Biochemist: What surface does this nanobody cover on its target, an HPt domain-containing protein from Paenibacillus?

The target sequence is: MDQTPIKVWVDEDIAELIPGYMERRRVDLVMISEALQVEDFEKIMVIGHSMKGSGGGYGFPFISEIGRELEGHVVLKNAEGIILCRDLLEYYIRHLDILVKPSER

The starting nanobody is: EVQLVESGGGLVQPGGSLTLSCAASGFSVSNYNMAWYRQAPGKKRELVAGIWRDGGIINMDSVKGRFTISRDNAKNSVYLQMNSLRAEDTAVYYCARSSSMTNLLRGEMDSWGQGTLVTVSS

Predicted starting complex, target first:
């Protein structure tokens, strides 16, 4: 994987919330893996729904897209697709470089 | 009609550079995940670099630090800048699109271009 950072500009008004948001996403990585091992697809669906609903609002539409795809793979019980979504989320978090921009008026 | 047209391939010496272009029509490149793949003689087609709709970029380890994917929404085009070319980079390079992030990683793209040949030889 390339080491080039993924630059994302976030609104200064929410910047202090971002570390906690990302830590919850790191927990999601573990939870997706563990749930898949026991075929708890309902738990993975809840995680996907949460990511889909929250990513855009925090300035991370990429996370919302992962959530949407994860939901789709859960419906199909597609373990390979679920693993790929988890790997995409991990890649994104690892390479993310968050930049703060002033609120526009 | 969806179309992807690659250009910019050719013969180049080792250590040289090329820029590949992919002109898209029938859709906006800003709405799709875009990628470059390559297929060398006798080998399977492999992902080279991808750019997701939302801006994330992936490069395979074999081209890390040498190749750069980019997108120009105004020209509806995707580019692959290839530097420090090596003989092993010789291949037909394909531009492709997908609405699925995971299908990009699997090479299961919605549409493919015709390919452009890059030959790296002394």

Structural biologist: It covers a mostly helical face, where hydrophobic side chains lie beside several glutamates. The structures and binding effects, however plausible, are computed rather than measured. Numbering runs sequentially along each chain, with no antibody scheme. Each trial is compared with the baseline, the best design so far.

Biochemist: Is binding to the target diminished in the T102V variant?

Structural biologist: Yes, it is predicted to be diminished. In CDR3, T102 hydrogen-bonds to the target's E69 and H73 and rests against L84 and C85. Valine has a similar shape but no hydroxyl, and the variant has no reliable placement, which suggests that the polar group matters.

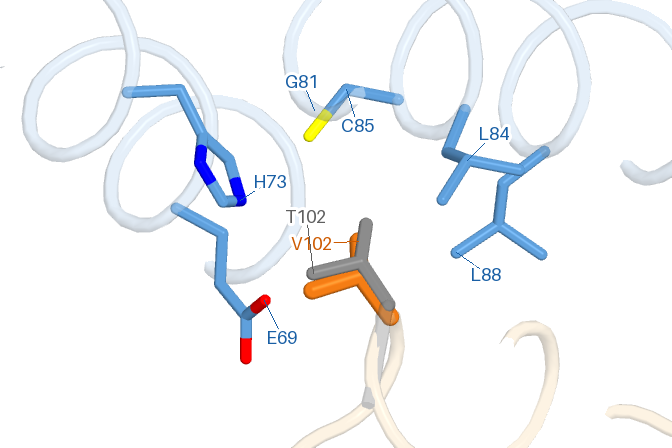
T102V is shown with the old side chain gray, the new one orange and target residues, including E69, H73, L84 and C85, blue. The close-ups each come from a single predicted structure, whose polar contacts are dashed; the text follows the consensus of the predictions, so the two can differ.

Biochemist: After R106Y, how well does this binder bind?

Structural biologist: Less well, the prediction says. R106, also in CDR3, forms a salt bridge with target E80 and leans on L84. Tyrosine cannot supply that charge, a possible cause, although its own contacts are uncertain.

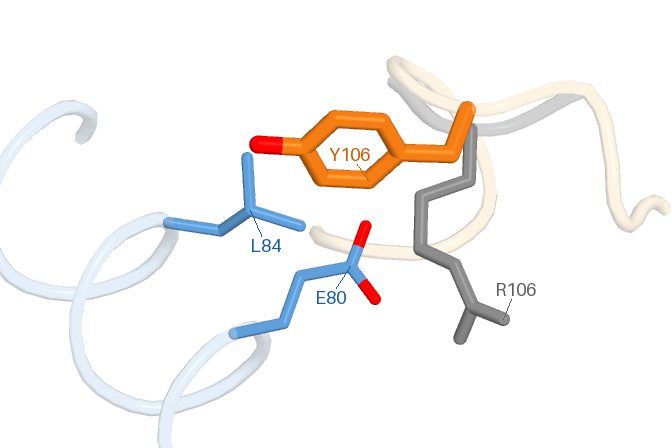
R106Y is overlaid on the earlier design's pose, beside target E80 and L84.

Biochemist: I'm curious whether S100Y leaves the target bound more firmly than the baseline does.

Structural biologist: No, less firmly, as modelled. S100 in CDR3 hydrogen-bonds to target E69. A bulky ring may be unable to put its hydroxyl in the same place, but there is no dependable structure to check.

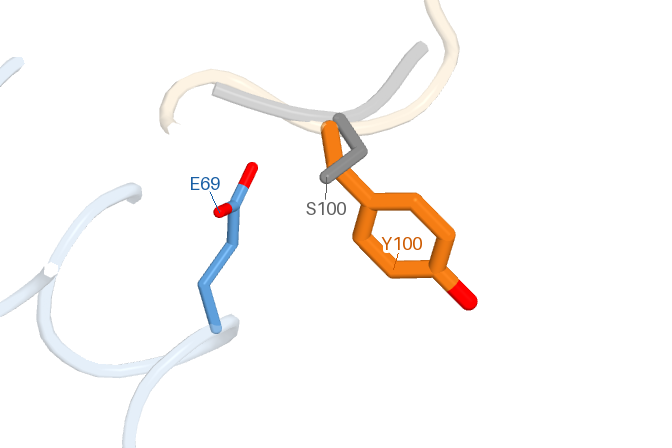
S100Y is shown beside target E69.

Biochemist: Does the binder bind the target better with R106G?

Structural biologist: No, predicted binding is worse. Glycine removes both the charge that pairs with target E80 and the chain that covers L84. The resulting arrangement is unclear, but neither a ring nor an absent side chain seems to substitute for arginine.

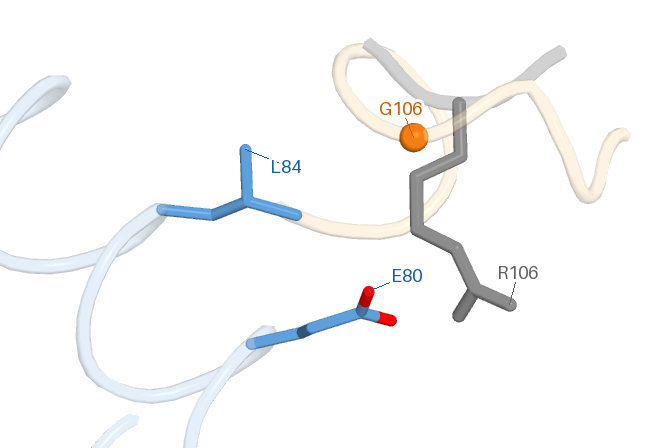
R106G is shown with target E80 and L84.

Biochemist: Suppose S100G is present. Does the nanobody become a poorer binder?

Structural biologist: Yes, a poorer one is expected. Glycine has no hydroxyl to offer target E69, and the variant cannot be placed with confidence. Since tyrosine also falls short, I infer that this position suits a small hydrogen-bonding side chain.

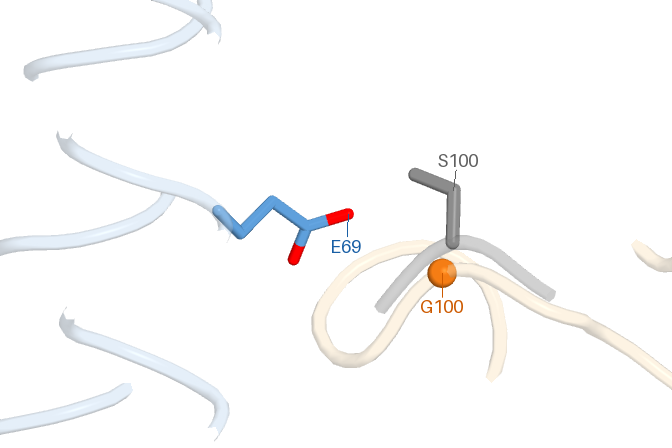
S100G is shown next to target E69.

Biochemist: Does the R53S variant gain or lose affinity compared with the baseline?

Structural biologist: It loses predicted affinity. R53 in CDR2 makes a salt bridge with target E65. Serine is short and neutral, so it may complement this acidic patch less well, though how the variant sits is unresolved.

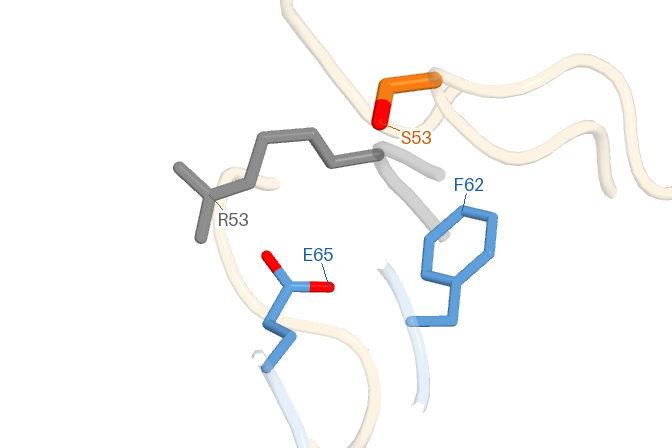
R53S is shown with target F62 and E65.

Biochemist: Is binding diminished with L105M?

Structural biologist: Yes, computed binding is diminished. L105 in CDR3 lies against target L88. Methionine is also hydrophobic, but unbranched and more flexible. Leucine's shape may therefore matter, although the variant yields no trustworthy contacts to compare.

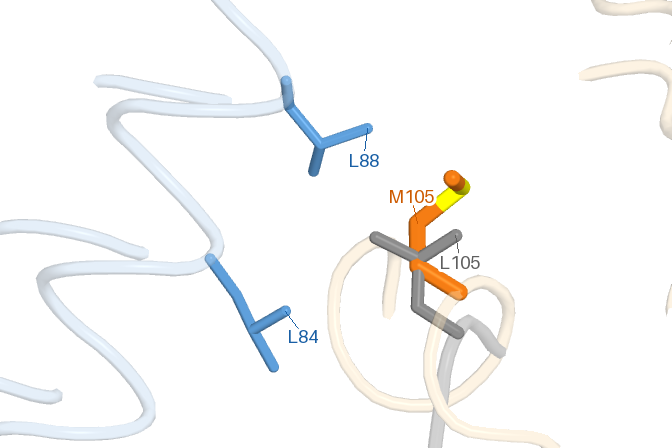
L105M is shown with target L84 and L88.

Biochemist: How well does the nanobody bind after D54E?

Structural biologist: Better than before, by prediction. D54 in CDR2 touches target P61 and F62, close to the like charge of E65. Glutamate keeps those contacts and also packs against E65. Its extra methylene may improve the fit, even though the negative charges remain close. D54E joins the baseline.

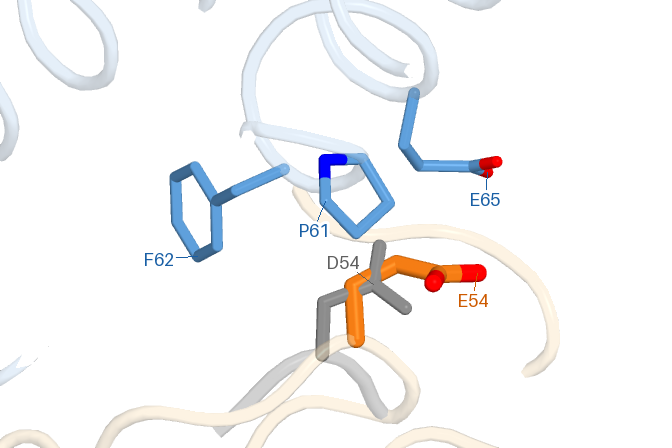
D54E is shown with target P61, F62 and E65.

Biochemist: Does R53K leave the target bound more firmly than this new baseline does?

Structural biologist: No, about as firmly in the model. Here R53 pairs with target E65 but also sits near the positive R68, whereas lysine only grazes E65. The salt bridge thus seems dispensable, and given the serine result, length or general positive charge may count for more. The baseline keeps arginine.

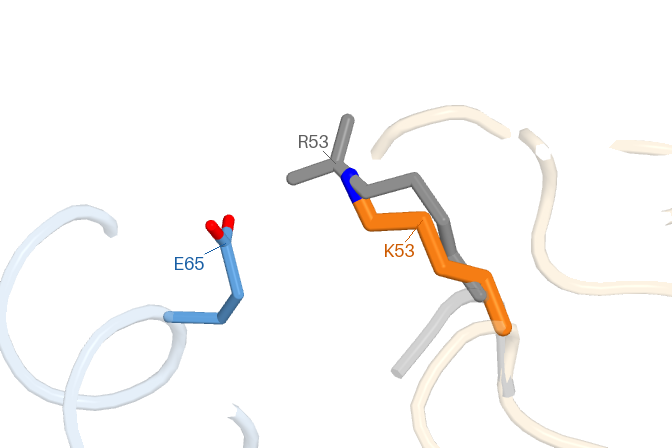
R53K is shown beside target E65.

Biochemist: Is the target bound better with W52F?

Structural biologist: Yes, better binding is predicted. W52 in CDR2 rests on target F62 and L88, and phenylalanine reaches both with a smaller ring. Elsewhere, the binder's M101 loses its packing against target E69. The contacts don't readily explain the gain, though the compact ring may fit more comfortably. W52F is carried forward with D54E.

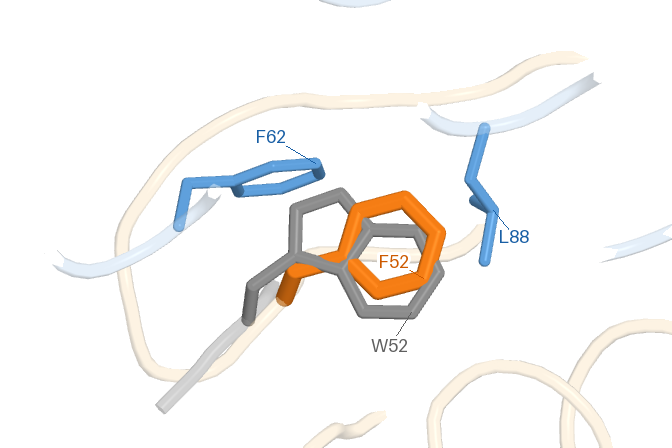
W52F is shown with target F62 and L88.

Biochemist: Suppose F52Y comes next. Does that make a poorer binder?

Structural biologist: Yes, a far poorer one, as computed. F52 sits against the target's hydrophobic F62 and L88, while the tyrosine variant has no convincing bound arrangement. The added hydroxyl may crowd the site or be costly to bury. Tryptophan, too, is larger than phenylalanine and carries a polar group.

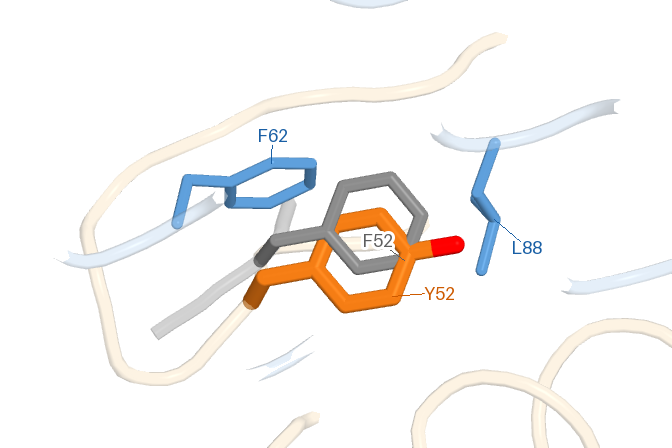
F52Y is shown with target F62 and L88.

Biochemist: Explain whether L105R gains or loses affinity against the baseline.

Structural biologist: It loses a great deal of predicted affinity. L105 now contacts both L84 and L88 on the target. Arginine's position is uncertain, but it would bring a charge to a greasy patch. Together with methionine, this points to a preference for leucine's shape and nonpolar character.

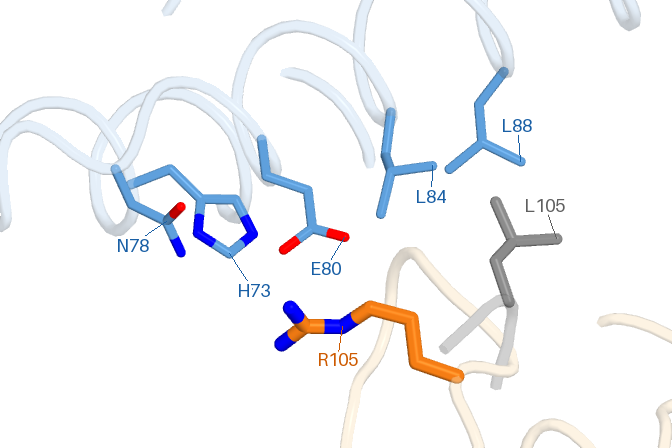
L105R is overlaid on the earlier design's pose, with target H73, N78, E80, L84 and L88.

Biochemist: Is binding diminished in the M101H variant?

Structural biologist: Yes, greatly, in the prediction. M101 in CDR3 nestles among target F62, E65 and L88, while its backbone hydrogen-bonds to E69. Histidine is shorter, stiffer and more polar, and probably fills that space poorly. No reliable complex emerges for it.

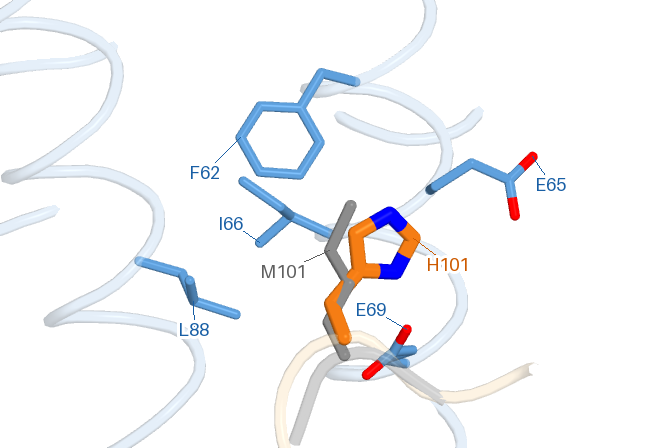
M101H is shown with target F62, E65, I66, E69 and L88.

Biochemist: And after M101L, how well does it bind?

Structural biologist: It is expected to bind much less well. Leucine keeps the hydrophobic character that methionine presents to target F62 and L88, yet its placement is unsettled. Hydrophobicity alone seems insufficient, and the branching or shorter reach may be the difficulty.

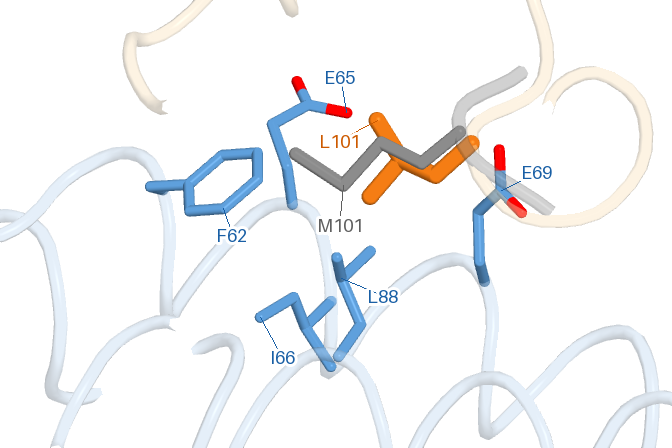
M101L is shown among target F62, E65, I66, E69 and L88.

Biochemist: I'm curious whether M101F holds the target more firmly than the baseline does.

Structural biologist: No, far less firmly, as modelled. Phenylalanine offers ample nonpolar surface to target F62 and L88, but as a broad, rigid ring, and again the contacts cannot be trusted. These replacements together suggest that the site suits methionine's slender, flexible chain.

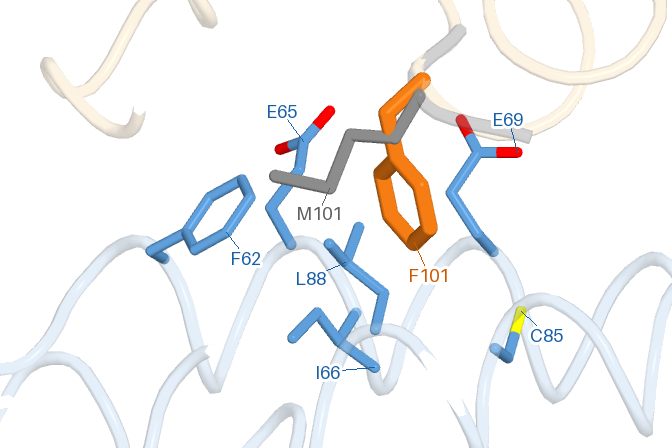
M101F is shown with target F62, E65, I66, E69, C85 and L88.

Biochemist: Does the nanobody bind better with G56I?

Structural biologist: Yes, predicted binding is far better. G56 in CDR2 only brushes target I6 and Y91, whereas isoleucine packs against I6, F62 and Y92, apparently filling a vacant hydrophobic space. In CDR3, M101 also gains packing with target I66 and E69, and the binder's R106 with target E80, so the whole interface may sit more snugly. G56I enters the baseline.

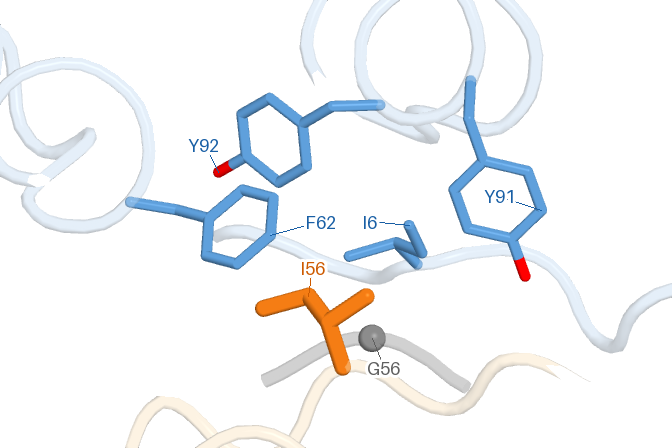
G56I is shown with target I6, F62, Y91 and Y92.

Biochemist: Suppose I56W is present. Does the binder become poorer?

Structural biologist: Yes, much poorer, by prediction. Tryptophan still touches target I6 and F62, but trades Y92 for L88 and Y91. The binder's neighbouring I57 also loses its backbone hydrogen bond to target Y91. The large ring probably nudges the loop out of place.

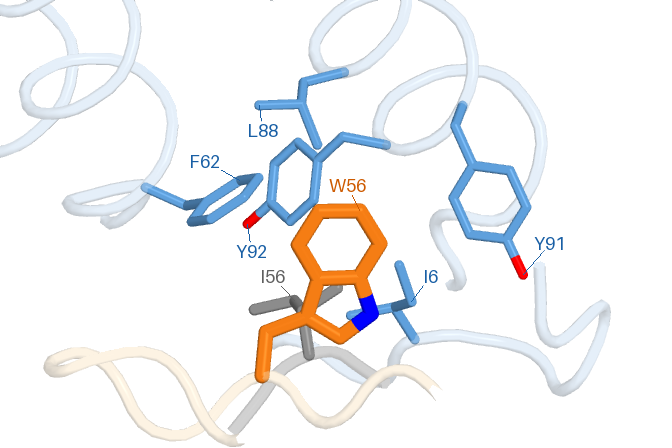
I56W is shown with target I6, F62, L88, Y91 and Y92.

Biochemist: Does R53P gain or lose affinity compared with the baseline?

Structural biologist: It loses computed affinity. In this baseline R53 lies near target R68, without its earlier salt bridge, and proline makes no consistent contact. The contacts don't explain the loss. Proline may constrain CDR2, and like serine it lacks a long, positive side chain. R53 stays.

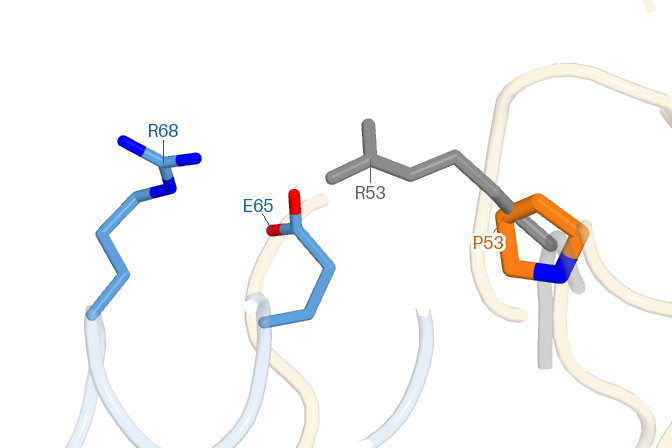
R53P is shown with target E65 and R68.

Biochemist: Which design ranks best overall?

Structural biologist: The one carrying W52F, D54E and G56I, all in CDR2. It is predicted to bind far better than the starting design, and its interface is modelled with confidence.

Its sequence is: EVQLVESGGGLVQPGGSLTLSCAASGFSVSNYNMAWYRQAPGKKRELVAGIFREGIIINMDSVKGRFTISRDNAKNSVYLQMNSLRAEDTAVYYCARSSSMTNLLRGEMDSWGQGTLVTVSS

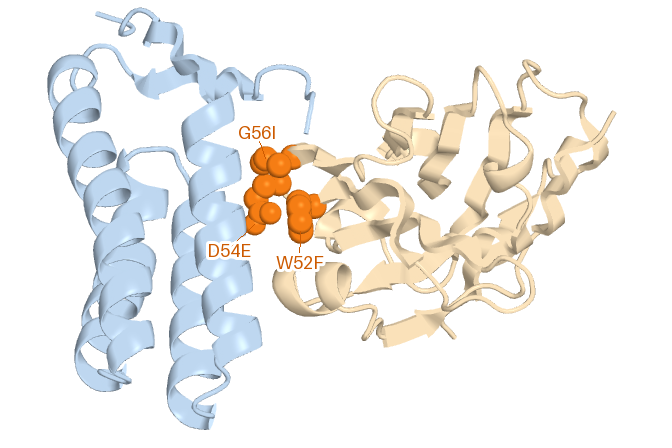
The final complex is shown with the target pale blue, the binder pale orange and the side chains that differ from the start as orange spheres.

Biochemist: So what does this target want from a binder?

Structural biologist: The predictions favor closely fitted nonpolar side chains over the target's I6, F62, L84, L88 and Y92. On the binder, that means phenylalanine at 52, isoleucine at 56, methionine at 101 and leucine at 105. They also favor small hydroxyl-bearing residues at 100 and 102, both bonding to target E69 and the latter to H73, and a backbone at 57 that can reach target Y91. Near the target's other glutamates, they prefer arginine at binder position 106, arginine or lysine at 53, and glutamate over aspartate at 54.

The largest predicted losses mark what to avoid: a ring hydroxyl at 52, an oversized ring at 56, a positive charge at 105, and rings or branching at 101.